The target is a TetR family transcriptional regulator from Streptomyces, possibly one domain of it: MIHPDPRLEQVARERRLIGEAAARLLAGTPQRSEGKLTVASLAIESGVPRHRLYEHHAESLSQFKASAGGGPLTPNQQALQQRLEDAQARVASLEADNKLLQRRISSLSAIIAELSHEAHGENVVVLPRRRRSPTNNVP
The starting binder is a nanobody, numbered like the target sequentially from its first residue: EVQLVESGGGLVQAGGSLRLSCVASGITISGYRIAWYRQPPGNERDWVATIYRGQTTYADSVKGRFTVSRDNAKNTLYLQMNSLEPEDTATYYCWDIDRKIWGQGTLVTVSS

Folding the sequences together gives this model.
Amino acid sequence: MIHPDPRLEQVARERRLIGEAAARLLAGTPQRSEGKLTVASLAIESGVPRHRLYEHHAESLSQFKASAGGGPLTPNQQALQQRLEDAQARVASLEADNKLLQRRISSLSAIIAELSHEAHGENVVVLPRRRRSPTNNVP
Amino acid sequence: EVQLVESGGGLVQAGGSLRLSCVASGITISGYRIAWYRQPPGNERDWVATIYRGQTTYADSVKGRFTVSRDNAKNTLYLQMNSLEPEDTATYYCWDIDRKIWGQGTLVTVSS
């Protein structure tokens, strides 16, 4: 029987803790630290000592530092960031519209199918049924 | 004086959309972590979303429906809320995480 290398398991566990801690710090929802965007806070928040961050998690640390950034952006960087944010918002809005229209089509298809059954279906094309999210009964 | 002022709340039908604004005065919001929170009636404030330098994160309950954006020239943060449901009924606040400044809130009511 081959046992997992304890050192590899520790590094894998630490990487997950670091990722979760970095996400909490960036979101402003810390659980253990004061919530500053610093390596010290990352160590406290993740529970991984700072020296291990530098020695075994250089990639995670580099990613956190990039996401945490530093100082104000230049005007060009701000303009590019604004354009990215605007594009992302437009994509999200269009995706939401698409989902809404699909729900409306499903709802109308269900109505058409019901009417087709009552009229014996001869003049109405049956369309895909409306999909409804389940709601738990209150009792 | 330093304030965050939310606006854009109101009554909306389920399935509808609403866009909230948070205008900052006395401070700039560029380069700081700014969040949206909401307080449903009779409950505590819940985190909704955060924006920091173009990076956005969302609570699971709003992912795919809500979008945060920022207009640095207007010093304004936006929350676009789509596919609204009655459970989204709450007072929505903006929060400057780094400087610990709350807005006054704007009420959103989603009717069936």
Structures and binding changes alike come from a structure prediction model's own judgment of the interface; nothing here was measured in a lab.

What happens when the first design combines two CDR2 substitutions, I51E and Y52W?

Result: It is less likely to bind, by the model, so the starting design stays the best. Y52 originally packs against the target's L26, L37 and A68 and hydrogen-bonds to the backbone of A68, while I51 only grazes the target's E85. The variant has no reliably placed interface, so its new contacts can't be read. E51 may add to the trouble by bringing a negative charge near E85, but the two substitutions aren't separated.

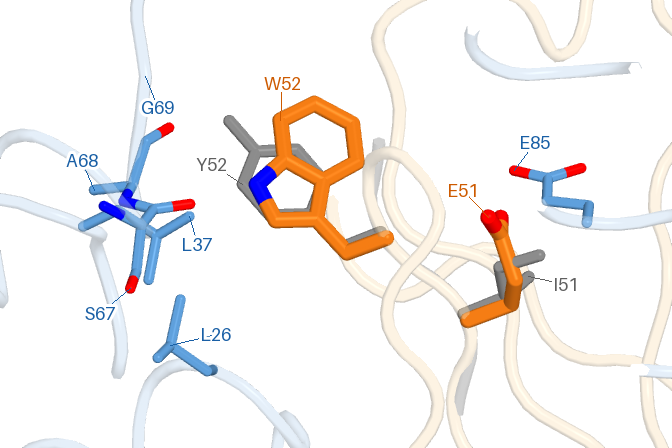
Old side chains are gray, new ones orange and target residues blue: Y52W and I51E, laid onto the earlier pose, near L26, L37, A68 and E85. In every panel, a dashed line is a polar contact in that particular model; the text counts only contacts that most of the models share.

R33 sits in CDR1 and T57 in CDR2. How does the starting design respond to R33K with T57V?

Result: This pair is expected to reduce affinity sharply, and it is not kept. R33 hydrogen-bonds to the backbone of the target's L25 and G35 and packs on L26 and L37; T57 has only slight contact with A27. The model can't place the variant with confidence. Lysine keeps the positive charge, so charge alone is probably not enough at 33, though T57V could share the blame.

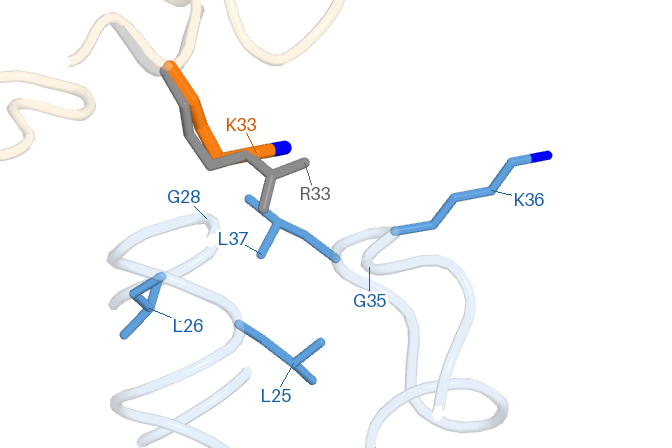
R33K, laid onto the earlier pose, with the target's L25, L26, G35 and L37.

What if R33 becomes acidic, with R33E joined by the CDR2 substitution I51V?

Result: The design is much less likely to bind, by the model, and the starting design remains the best. The same R33 contacts with the target's L25, L26, G35 and L37 are at stake, whereas I51 contributes just a light touch on E85. No dependable new contacts emerge. Glutamate is shorter than arginine and reverses its charge, a likely problem, but I51V came along too.

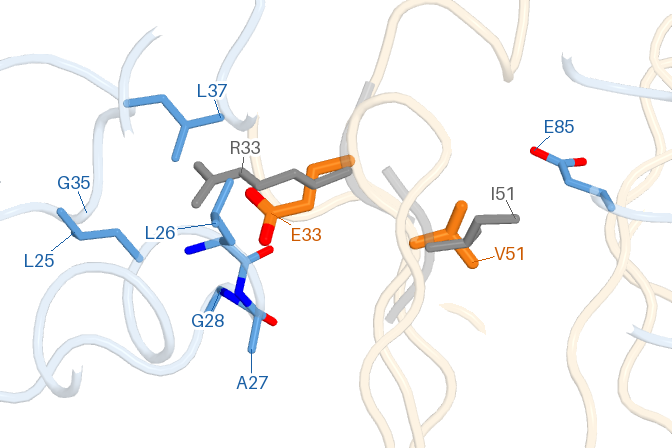
R33E and I51V, laid onto the earlier pose, near the target's L25, L26, G35, L37 and E85.

Can a small polar residue stand in for the CDR1 arginine, using R33S alone?

Result: A large drop in affinity is expected, and the substitution is discarded. Here nothing else changes, so the loss belongs to position 33. Serine is probably too small to replace both the hydrogen bonds to the backbone of the target's L25 and G35 and the packing on L26 and L37. The variant's own interface is too uncertain to describe.

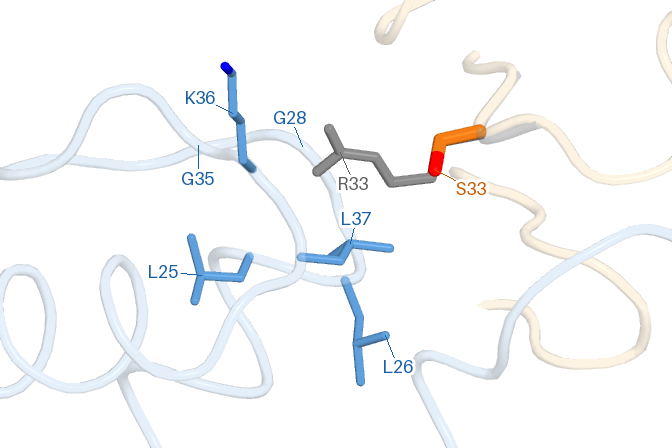
R33S, laid onto the earlier pose, beside the target's L25, L26, G35 and L37.

How does the starting design fare with a greasy residue in CDR1 and a large aromatic in CDR2, R33I plus T57W?

Result: It is less likely to bind, by the model, so neither substitution is carried forward. Isoleucine could still pack against the target's L26 and L37, but its side chain can't form the hydrogen bonds that R33 makes to the backbone of L25 and G35, a plausible reason for the loss. T57 had little contact to lose, only a light one with A27. The uncertain pose doesn't show what W57 does.

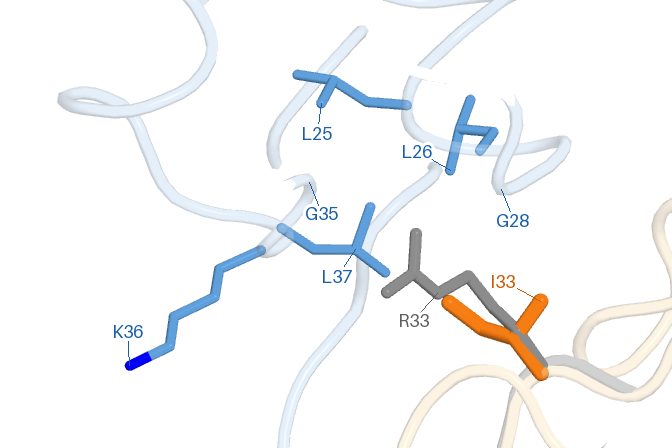
R33I, laid onto the earlier pose, with the target's L25, L26, G35 and L37.

Q55 lies in CDR2. What does the single substitution Q55R do?

Result: Predicted affinity is about the same, and the starting design is retained. Q55 hydrogen-bonds to the backbone of the target's S67; R55 gives that up and packs on L26 instead. One contact seems to offset the other, so the added positive charge brings no visible advantage.

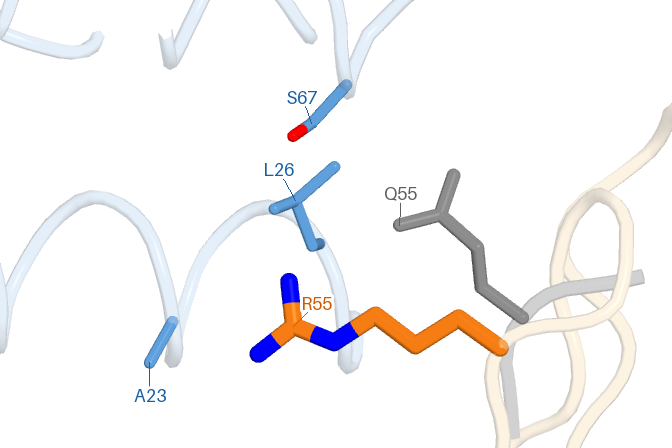
Q55R near the target's A23, L26 and S67.

Next along CDR2 is a glycine. Does G54N matter?

Result: Hardly, by the model: binding is expected to stay roughly level, and the substitution is not adopted. G54's backbone hydrogen bond to the target's E85 disappears, and N54 settles into no lasting contact. Its neighbor R53 also loses a hydrogen bond to the backbone of G71 and its packing on L73. The contacts don't explain why these losses cost so little.

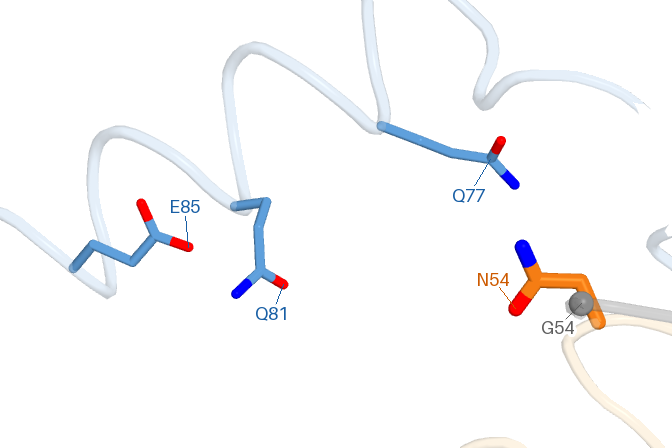
G54N near the target's Q77, Q81 and E85.

What follows from placing Y52E and G54V together in CDR2?

Result: Affinity is expected to fall steeply, leaving the starting design in place. Y52 packs on the target's L26, L37 and A68 and bonds to the backbone of A68, and G54 offers its backbone hydrogen bond to E85. The model finds no trustworthy arrangement for the replacements. A charged glutamate probably suits the nonpolar surroundings of position 52 poorly, but the share due to G54V is unknown.

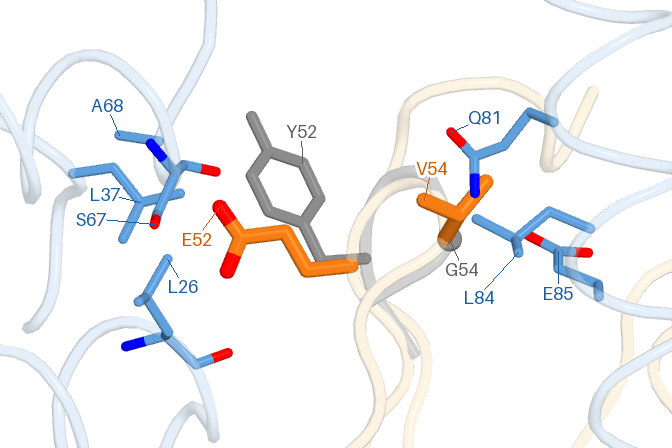
Y52E and G54V, laid onto the earlier pose, near the target's L26, L37, A68 and E85.

Two more CDR2 positions change at once: R53Q and T57D. What does the model expect?

Result: Much weaker binding, and the pair is dropped. R53 packs on the target's G69 and L73 and hydrogen-bonds to the backbone of G71; T57 merely brushes A27. Glutamine is shorter than arginine and uncharged, which may weaken its hold on this loop. T57D adds a negative charge of its own, so the cause stays shared, and the new pose is too unsure to help.

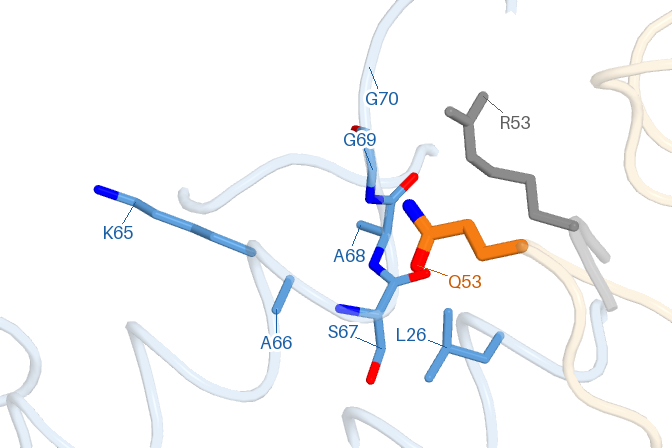
R53Q, laid onto the earlier pose, near the target's A68, G69 and G70.

Would an aromatic residue serve at position 53, with R53Y on its own?

Result: No, by the model: the design is far less likely to bind, and R53 stays. Because this substitution is alone, the loss can be assigned to it. Tyrosine's ring seems a poor substitute for arginine's long, charged chain beside the target's G69, G71 and L73. No new contacts can be stated with confidence.

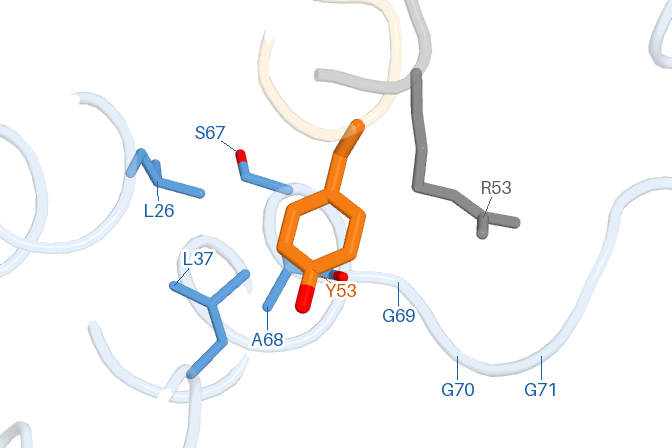
R53Y, laid onto the earlier pose, near the target's A68, G69, G70 and G71.

T57W now appears by itself in the starting design. What does it do?

Result: It is expected to enhance affinity, and it is carried forward as part of the best design so far. Where T57 scarcely met the target's A27, W57 packs on both L26 and A27. The larger nonpolar surface likely helps, even though R53 loses its hydrogen bond to the backbone of G71. This also makes R33I the likelier culprit in the earlier pairing with T57W.

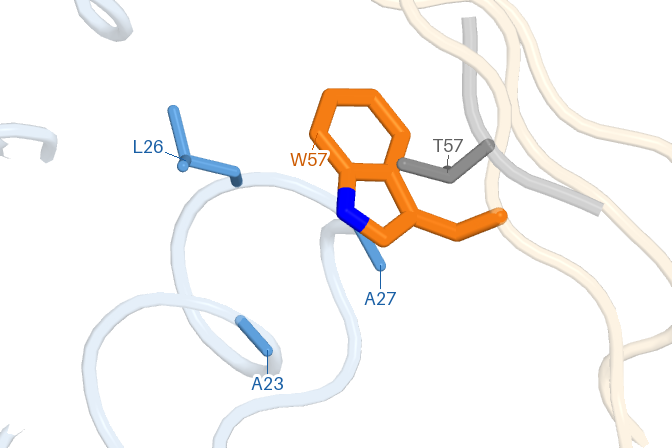
T57W with the target's A23, L26 and A27.

With W57 in place, can the best design so far tolerate R33S in CDR1?

Result: It is much less likely to bind, by the model, and the substitution is rejected. In this background R33 still bonds to the backbone of the target's L25 and G35 and packs on L37. Serine's small side chain again looks insufficient, and W57 doesn't appear to compensate. The variant's placement remains unclear.

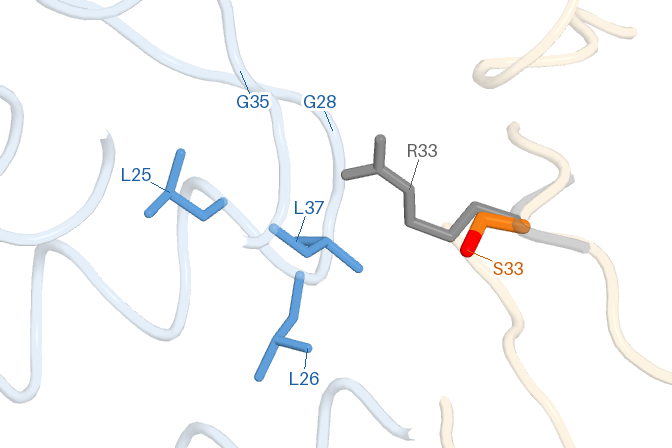
R33S, laid onto the earlier pose, near the target's L25, L26, G35 and L37.

What comes of two phenylalanines, Y52F in CDR2 and I97F in CDR3?

Result: Together they are expected to enhance affinity, and both join the best design so far. F52 keeps the packing on the target's L26, L37 and A68 but, lacking a hydroxyl, loses the hydrogen bond to the backbone of A68. F97 extends I97's contact with G28 to P30 and G35, and its larger ring is a plausible source of the gain. R33 also regains packing on L26, while W47 loses packing on A27 and Q55 its hydrogen bond to S67's backbone. Neither substitution can claim the credit alone.

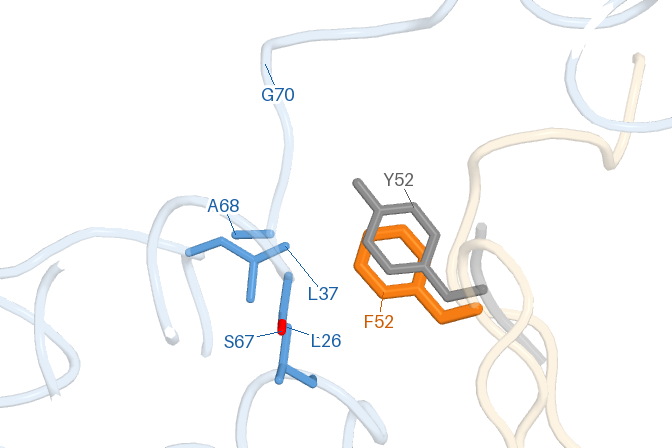
Y52F near the target's L26, L37 and A68.

S30, in CDR1, packs on the target's Q78. What is the effect of S30P?

Result: The model expects a severe loss of affinity, so S30 is restored. This single substitution is responsible, but the uncertain new pose doesn't show how. Proline is more rigid than serine and may disturb the loop's shape, a cost beyond the one contact with Q78.

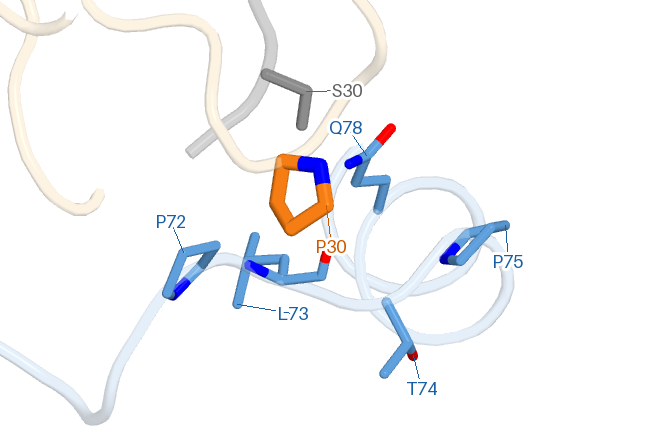
S30P, laid onto the earlier pose, near the target's P72, L73 and Q78.

How does the best design so far respond when Q55L and W57F are made together in CDR2?

Result: It becomes more likely to bind, by the model, and both substitutions are kept. W57 packs on the target's L26 and A27; F57 holds both and adds A23. L55 touches L26 and S67 only lightly, where Q55 lightly touched S67 alone. The smaller aromatic may fit this nonpolar patch better, but the contribution of Q55L isn't isolated.

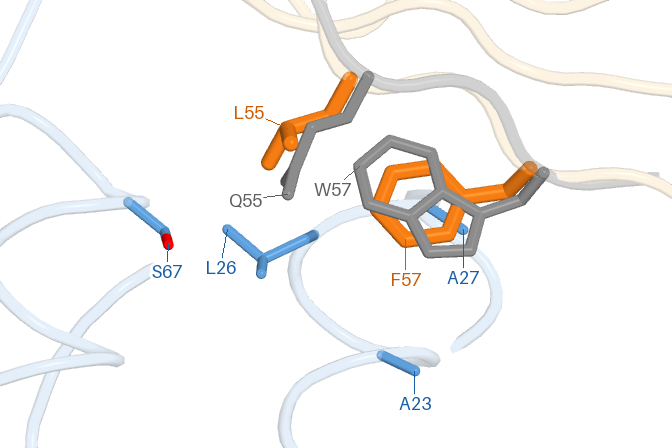
W57F and Q55L near the target's A23, L26, A27 and S67.

Finally, what does pairing F52L with G54W in CDR2 do?

Result: It is expected to reduce affinity greatly, and neither substitution is kept. F52 packs on the target's L26, L37 and A68, but L52 retains only L26, perhaps because leucine lacks the broad aromatic ring. W54 exchanges light contacts with Q81 and E85 for equally light ones with A66, S67 and Q81. F97 also loses its packing on P30. The two effects remain entangled.

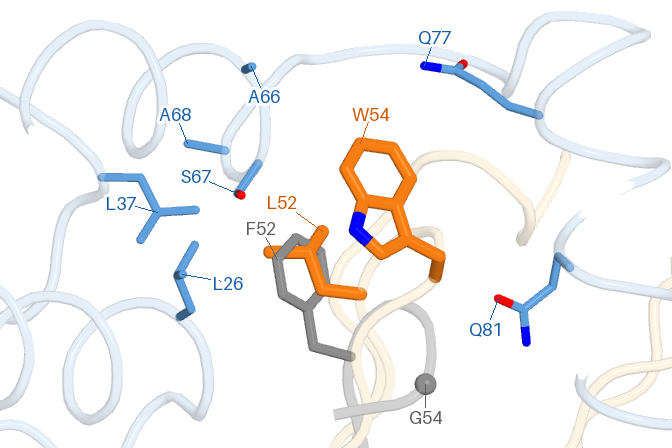
F52L and G54W near the target's L26, L37, A68 and Q81.

The best design overall carries Y52F, Q55L, T57F and I97F; it is predicted to bind far better than the start, with moderate confidence in its interface: EVQLVESGGGLVQAGGSLRLSCVASGITISGYRIAWYRQPPGNERDWVATIFRGLTFYADSVKGRFTVSRDNAKNTLYLQMNSLEPEDTATYYCWDFDRKIWGQGTLVTVSS

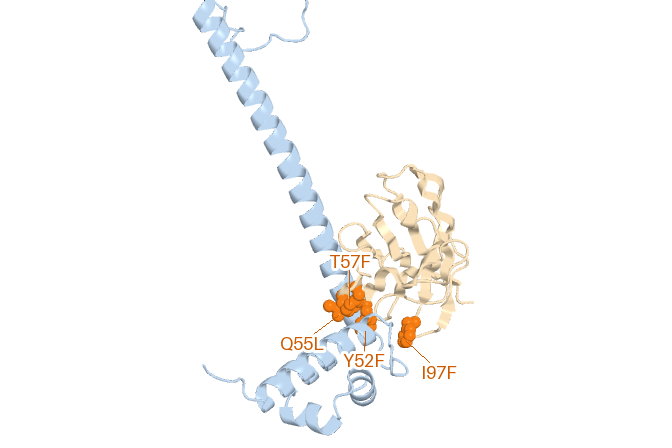
The whole final complex, with the target pale blue, the binder pale orange and the side chains that differ from the start shown as orange spheres.

What does this target want from a binder? The predictions favor keeping arginine at 33, where it bonds to the backbone of the target's L25 and G35 and packs on L26 and L37. Serine fails there alone in two backgrounds; lysine, glutamate and isoleucine fail in pairs. Arginine is also favored at 53, near the target's G69, G71 and L73. Tyrosine fails there alone, yet losing the G71 hydrogen bond is not always costly, so that bond isn't the whole story.

Position 57 favors a large aromatic facing the target's L26 and A27. Tryptophan helps alone; phenylalanine, which also reaches A23, comes with Q55L. At 52, an aromatic that packs on L26, L37 and A68 looks best, with phenylalanine in the final design, though every test there was paired. Phenylalanine at 97 is promising against G28, P30 and G35, with the same caution.

Position 55 seems forgiving, and 54 accepts asparagine without gain. Best avoided are proline at 30, small or acidic replacements for R33, and, more tentatively, acidic residues at 52 and 57. The binder's R70, which forms a salt bridge with the target's E85, and T50, which bonds to the backbone of A27, were never varied; keeping them is sensible but untested.